# Nanobody mutations against a Sphingobium TonB C-terminal domain-containing protein

Target, from an unclassified Sphingobium (possibly a single domain of the protein): MMKSKAIALSLWCCIFAGTAQAQQSVMDDYPPQALRDGREGTTEFRLLISTLGGVDDCIITASSGHDDLDEATCNRLKRRARFTPAKDAQGTPIPDTYSGHFTWRIAR

Starting nanobody (numbered sequentially, like the target): DVQLQESGGGLVQAGGSLRLSCAASGSISSFLLLGWWRQAPGKEREFVARINYDGTKKLADSVKGRFTISIDSAENTLALQMNRLKPEDTAVYYCFAMDDGGYWGQGTQVTVSS

A model of the two together, with the target as the first chain:
Amino acid sequence: MMKSKAIALSLWCCIFAGTAQAQQSVMDDYPPQALRDGREGTTEFRLLISTLGGVDDCIITASSGHDDLDEATCNRLKRRARFTPAKDAQGTPIPDTYSGHFTWRIAR
Amino acid sequence: DVQLQESGGGLVQAGGSLRLSCAASGSISSFLLLGWWRQAPGKEREFVARINYDGTKKLADSVKGRFTISIDSAENTLALQMNRLKPEDTAVYYCFAMDDGGYWGQGTQVTVSS
Repeated sequence: MMKSKAIALSLWCCIFAGTAQAQQSVMDDYPPQALRDGREGTTEFRLLISTLGGVDDCIITASSGHDDLDEATCNRLKRRARFTPAKDAQGTPIPDTYSGHFTWRIAR
Repeated sequence: DVQLQESGGGLVQAGGSLRLSCAASGSISSFLLLGWWRQAPGKEREFVARINYDGTKKLADSVKGRFTISIDSAENTLALQMNRLKPEDTAVYYCFAMDDGGYWGQGTQVTVSS
């Protein structure tokens, strides 16, 4: 069984971390009150990945310490994350899971 | 390692009912997500119903009002009550559980004759 791979989020974010568009999308998604308060943190999560490579569900497994950052993490993943679908031995797409984390950091 | 075993499949006339059960080797209430998917011959595996750890349920539009998903804590099983079955419900039904990873049962055949 082939595992789903993150197309846009983990590897692409590292490769494109310096792009203005990638940094702008994080700031666009930043919860306004957290940004005003200077709050940062890392949310750990588990995703249910559809046969089409989208995110059907997002479950927080370790809080950032901030409910709004945690909610924003899952909302961002549901909107933006895309995966190569997992496939069975016959090459037919099947659902899969992805474990990851997302760090909210205020750029200086 | 988590093992899942489905039961309750079979042949039923259109309009009939079946109840599927899924037994887990560990505590069924310890998973982040439990659910049912189905796969008809020549088709992709499609979502049917799920329960998250917070008790939130979701059902596919095609089965809403006909299927009910539940956890039986006393029996340590996930259940799918299927009412008003249609021929298009014919498929192999798979139990799914998610914690750190994802686990699938072997599947149980449901066949709905017209």

All structures and binding effects here are predicted by computation rather than measured at the bench.

## R50V and G101A

This mutant ranks far worse than the starting design. The original CDR2 Arg50 lies against target Leu48, forms a salt bridge with Asp57 and hydrogen-bonds to the Asp56 backbone, while CDR3 Gly101 only grazes target Thr97. Valine lacks arginine's reach and charge, a plausible cost, but no reliable pose emerges.

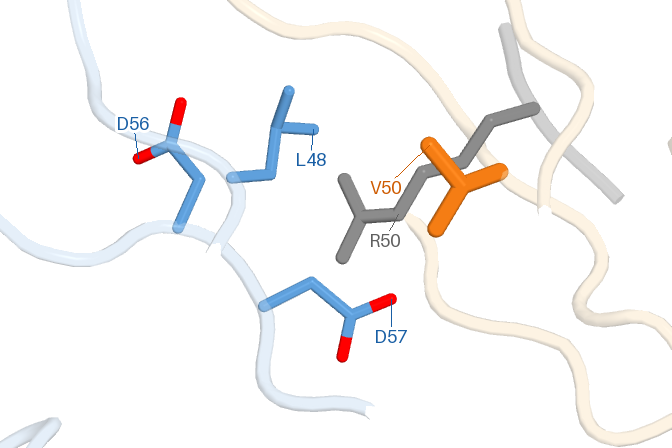
R50V near target Leu48, Asp56 and Asp57, with the old side chain gray, the new one orange and target residues blue. Only one of the repeated predictions is pictured each time, with dashes for its possible hydrogen bonds; the text follows the consensus of the predictions, so the two can differ.

## R50L and Y53W

Together these CDR2 mutations are expected to reduce affinity sharply. Leucine cannot replace Arg50's polar bonds, and tryptophan adds bulk where Tyr53 rests on target Ile59. The model finds no convincing placement, so the starting design remains the incumbent.

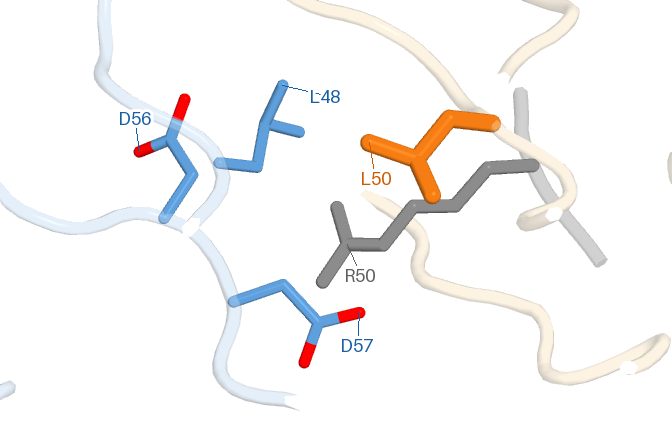
R50L with target Leu48, Asp56 and Asp57.

## K57I and D100R

The pair is predicted to boost binding and becomes the incumbent. The contacts don't explain why. The nanobody's CDR2 position 57 makes no consistent contact as either residue, and CDR3 position 100 trades a salt bridge with target Arg46 for a nearby positive charge, which would normally repel.

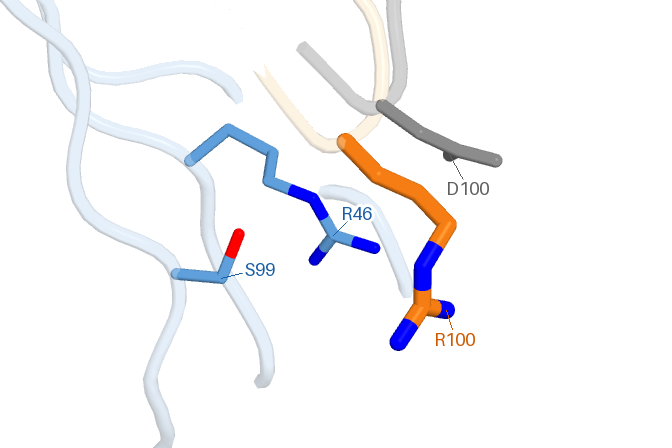
D100R beside target Arg46 and Ser99.

## R50S and G102H

This mutant ranks about level with the incumbent and is not kept. It binds in a different modelled pose, where Ser50 has no stable partner. CDR3 position 102, formerly just brushing target Thr97, now sets a histidine against Ile94, with hydrogen bonds to Asp96 and the Pro95 backbone. These may offset the loss of Arg50.

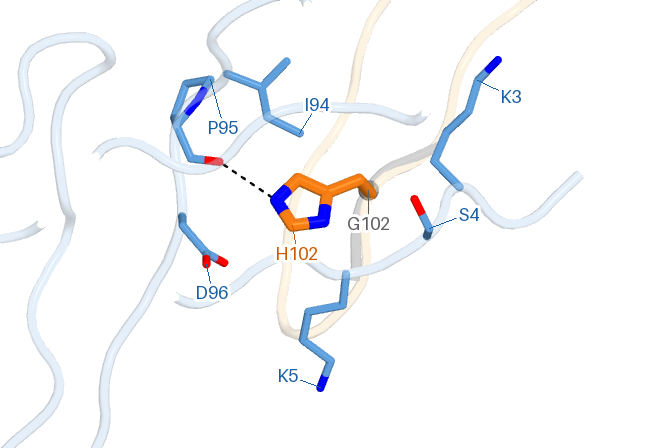
G102H, with the old binder laid onto the new pose, amid target Lys3, Ser4, Lys5, Ile94, Pro95 and Asp96.

## N52K and G102P

These mutations are expected to enhance affinity, and both join the incumbent. In CDR2, Asn52's hydrogen bond to target Asp57 gives way to Lys52 lying against Ile59. In CDR3, Pro102 settles onto target Thr97.

Nearby, the nanobody's Met98 reaches target Leu48 and its Arg100 backbone hydrogen-bonds to Thr97. Its Leu33 and Arg50 let go of Leu48, and Arg50 loses the Asp56 backbone bond. Proline may stiffen CDR3 in a useful shape, though neither mutation is tested alone.

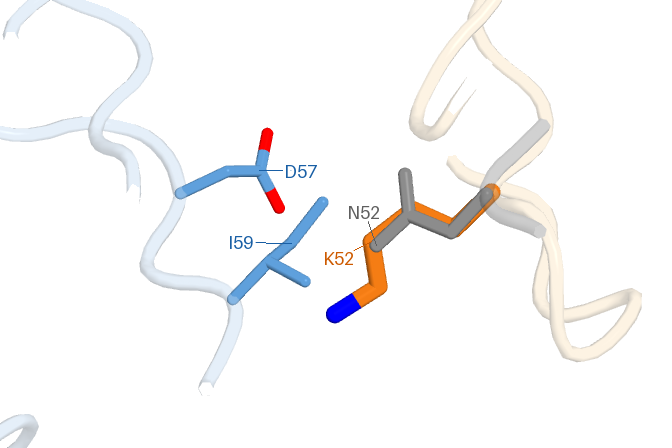
N52K next to target Asp57 and Ile59.

## K52N and P102N

The result ranks far worse. Asn52 bonds to target Asp57 again, Arg50 recovers its earlier contacts, and Asn102 touches Thr97 while hydrogen-bonding to Asp96. However, Met98 leaves target Leu48, and Arg100's backbone bond moves from Thr97 to Arg46. Extra hydrogen bonds apparently don't make up for the altered CDR3 seating.

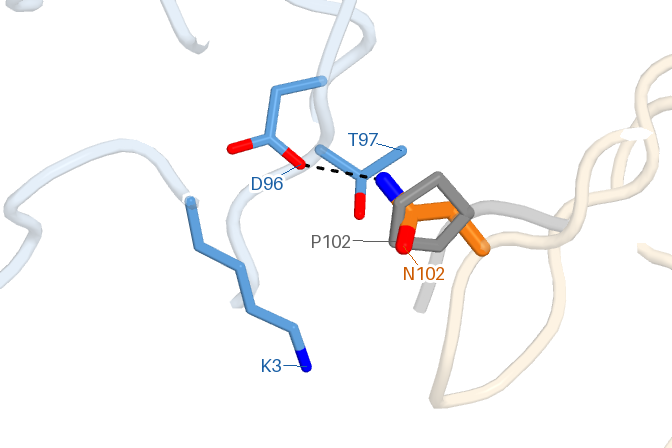
P102N with target Lys3, Asp96 and Thr97.

## K52N and R100S

This combination is predicted to diminish binding. Asn52 again swaps target Ile59 for Asp57, and Arg50 regains Leu48 and the Asp56 backbone. Ser100 only skims target Arg46, Thr97 and Ser99, without the backbone bond to Thr97. The drop is smaller than the previous one, perhaps because Pro102 stays.

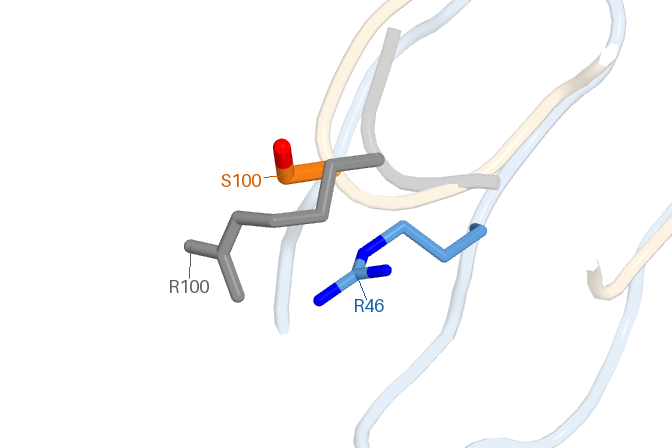
R100S near target Arg46.

## L33I and P102L

Expected affinity falls steeply. In CDR1, Ile33 adds target Leu48 and Ile59 to Leu33's contact with Asp57, while Leu102 moves from Thr97 to Pro95 and Asp96. Framework Trp37 trades target Leu48 for Thr51, and Arg100 loses its Thr97 bond. The new hydrophobic contacts seem to displace more useful ones.

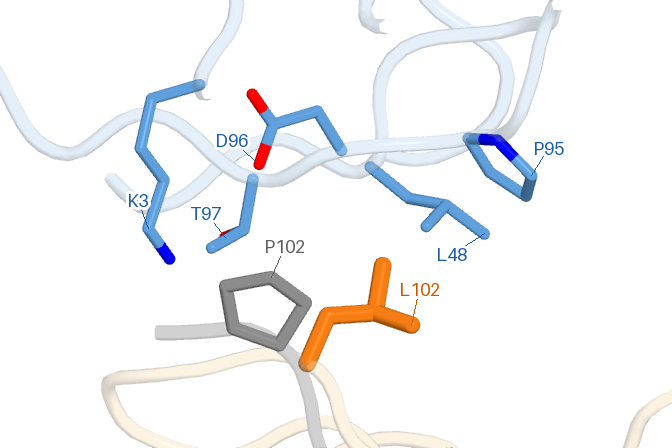
P102L among target Lys3, Leu48, Pro95, Asp96 and Thr97.

## R50T and D99N

Here the mutant ranks much worse. The incumbent's Arg50 pairs with target Asp57, and its CDR3 Asp99 holds Arg46 through a salt bridge and a backbone hydrogen bond. The neutral replacements keep none of this, which probably explains the drop. The pose shifts, bringing nanobody Asp54 near the similarly charged target Asp57.

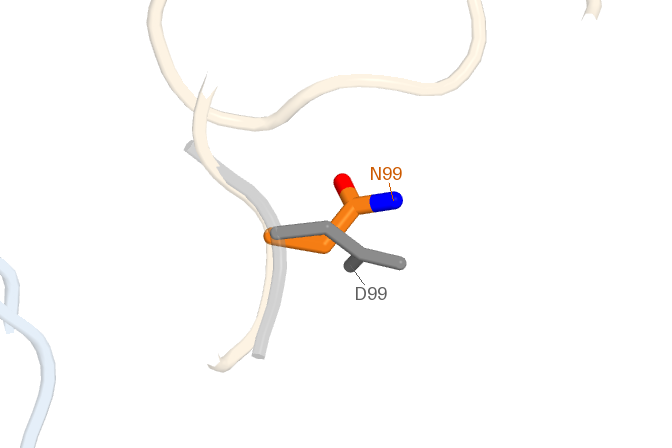
D99N, with the old binder laid onto the new pose and no target residue close enough to draw.

## M98L and D99N

These CDR3 mutations are predicted to diminish binding greatly. Met98 spans target Arg46, Leu48 and Thr97, whereas Leu98 sits on Pro95, Asp96 and Thr97 in a shifted pose. Asn99 makes a backbone bond to Thr97 and leaves Arg46, and Trp37 comes off Leu48. Either the branching or the lost charge could be responsible.

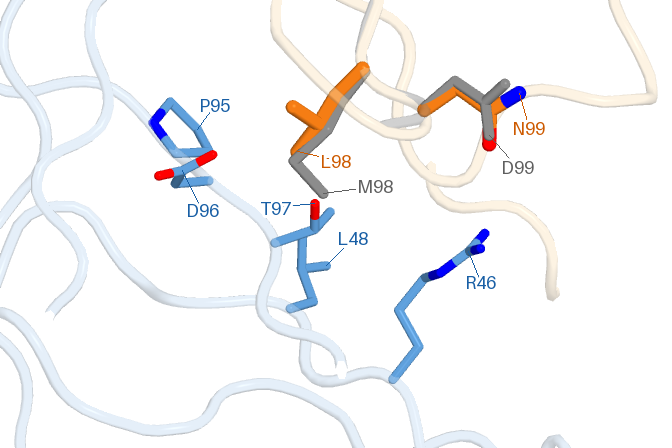
M98L and D99N, with the old binder laid onto the new pose, near target Arg46, Leu48, Pro95, Asp96 and Thr97.

## Y53S and M98I

A large reduction in affinity is expected. Ile98 keeps methionine's partners, but little Ser53 cannot reach target Ile59, and Lys52 loses it too, although Leu33 moves in. Arg100's backbone bond switches from target Thr97 to Arg46. Losing the aromatic cover over Ile59 is one likely cost.

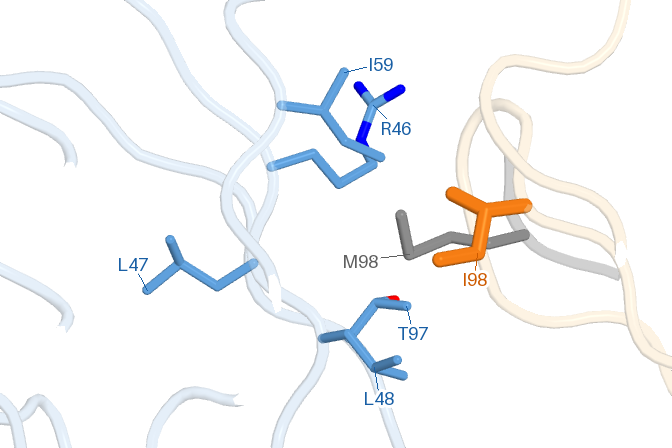
M98I with target Arg46, Leu47, Leu48, Ile59 and Thr97.

## M98V and D99T

This mutant also ranks far worse, and its pose is too uncertain to read. Short, branched valine presumably cannot stretch across target Arg46, Leu48 and Thr97 as Met98 does, and threonine offers Arg46 no negative charge.

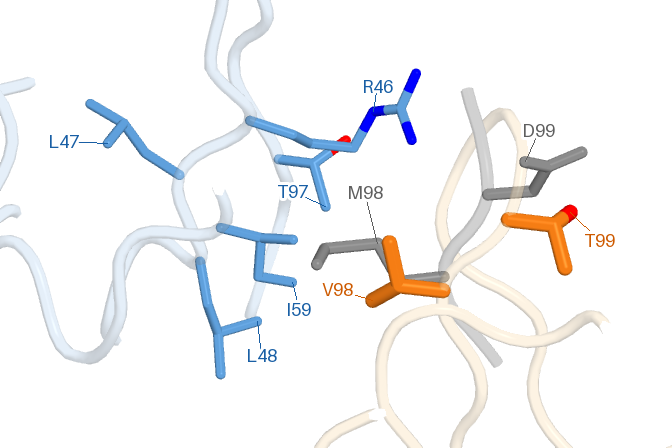
M98V and D99T near target Arg46, Leu47, Leu48, Ile59 and Thr97.

## R50L and G101P

Predicted binding is greatly diminished. The nanobody adopts another pose, in which neither new residue holds the target. Arg50's salt bridge to target Asp57 disappears, and proline may forbid a backbone shape that Gly101 allows beside Thr97.

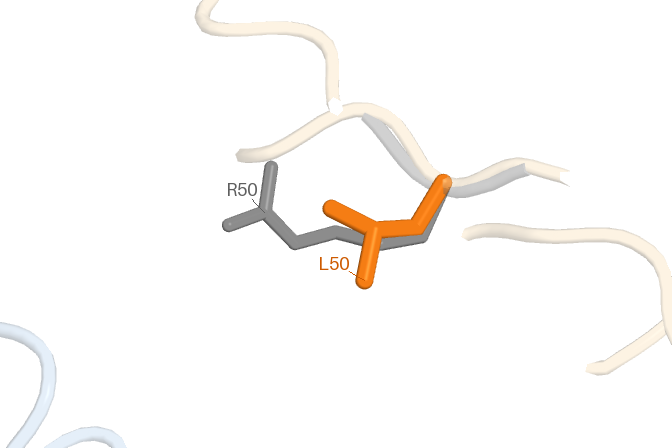
R50L, with the old binder laid onto the new pose and no target residue within drawing range.

## L33F and R50N

The pair ranks well below the incumbent and yields no dependable pose. Both original residues meet target Asp57. Phenylalanine may crowd that spot, while asparagine is too short and neutral to stand in for arginine.

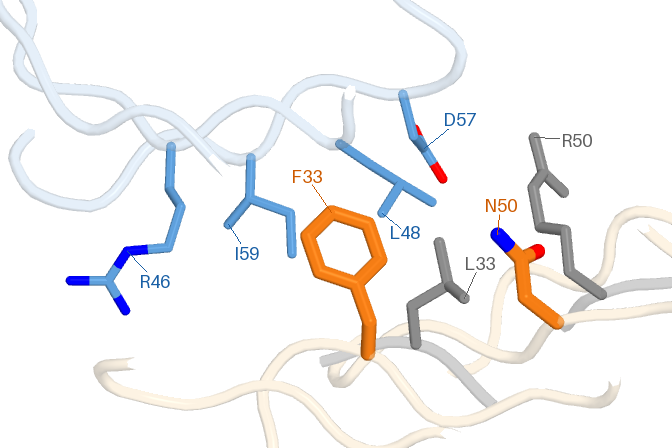
L33F and R50N with target Arg46, Leu48, Asp57 and Ile59.

## L32T and L33R

These CDR1 mutations are expected to reduce affinity heavily. Leu32 normally lies against target Arg46 and Ile59, and threonine offers less hydrophobic surface. Arginine at 33 could in principle pair with target Asp57, but no trustworthy complex emerges to support that.

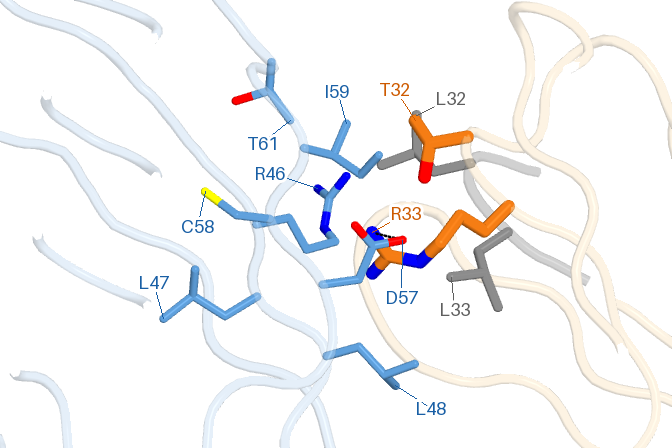
L32T and L33R around target Arg46, Leu47, Leu48, Asp57, Cys58, Ile59 and Thr61.

## L32W and R100Q

The mutant ranks much worse. Trp32 keeps leucine's partners and extends to target Thr61, but Lys52 and Tyr53 both leave Ile59, suggesting that the large ring crowds them out. Gln100 makes only glancing contacts and lacks the backbone bond to target Thr97.

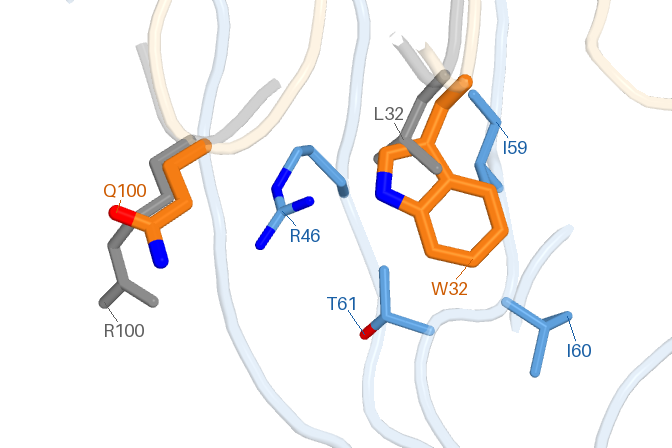
L32W and R100Q near target Arg46, Ile59, Ile60 and Thr61.

## Y53G and P102L

This pairing is predicted to diminish binding severely. Gly53 has no side chain to cover target Ile59, though Leu33 picks up that contact. Leu102 leaves target Thr97 for Leu48, Pro95 and Asp96. As with the earlier P102L, Trp37 loses Leu48 and Arg100 loses Thr97, implicating the leucine. Framework Arg45 also releases target Ile94.

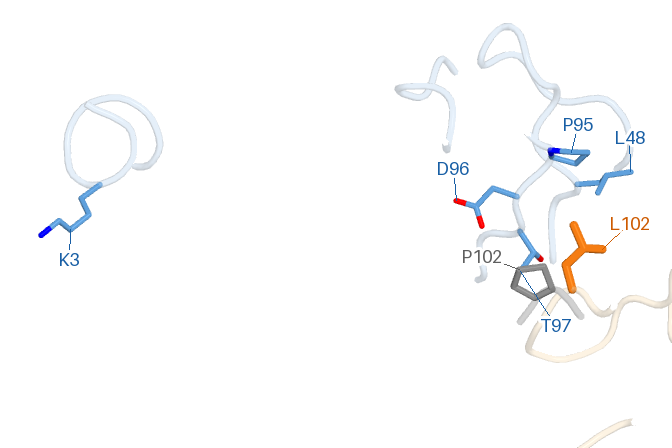
P102L beside target Lys3, Leu48, Pro95, Asp96 and Thr97.

## R50N and F96L

Expected affinity is far lower. Asn50 drops the salt bridge to target Asp57. At the base of CDR3, Phe96 rests on target Leu48, but the smaller leucine only brushes Pro95. The pose shifts, and Leu33, Trp37 and Arg45 lose target Asp57, Leu48 and Ile94 respectively, so the damage seems to spread.

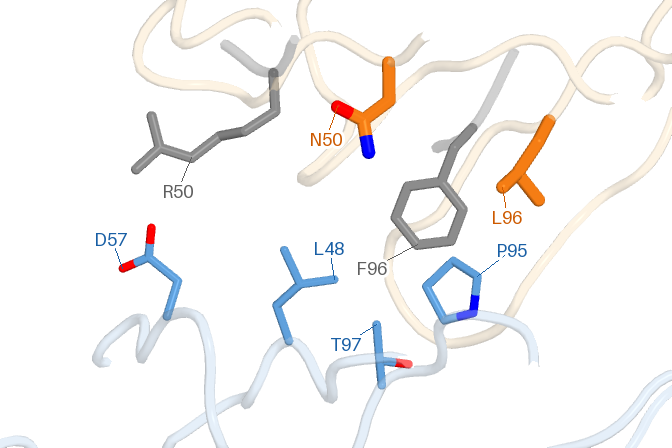
R50N and F96L with target Leu48, Asp57, Pro95 and Thr97.

## What this target wants

The best design carries N52K, K57I, D100R and G102P. It ranks far better than the start, with moderate confidence in its predicted interface.

Final nanobody: DVQLQESGGGLVQAGGSLRLSCAASGSISSFLLLGWWRQAPGKEREFVARIKYDGTIKLADSVKGRFTISIDSAENTLALQMNRLKPEDTAVYYCFAMDRGPYWGQGTQVTVSS

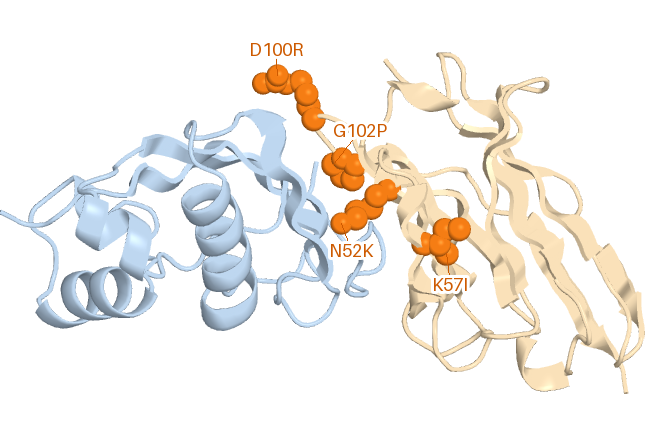
The final complex, with the target pale blue, the nanobody pale orange and side chains that differ from the start as orange spheres.

The predictions favor hydrophobic cover over the target's strands. Nanobody Trp37, Phe96 and the long, unbranched Met98 meet target Leu48, while Leu32, Lys52 and Tyr53 gather on Ile59. Framework Glu44, Arg45, Trp37 and Trp104 hold the target loop from Thr92 to Pro95.

They also favor matched charges: nanobody Arg50 with target Asp57, which Leu33 also touches, and nanobody Asp99 with target Arg46. Replacing Arg50 holds level only alongside G102H, in another pose. Against target Thr97, the preferred CDR3 has Arg100 bonding through its backbone, then Gly101 and Pro102.

Since all mutations come in pairs, individual preferences remain inferences. With that caveat, the predictions argue against neutralizing positions 50 and 99, shrinking 53 or 96, branching 98, enlarging 32 or 33, and replacing Pro102 with leucine or asparagine, even where the substitution brings new contacts.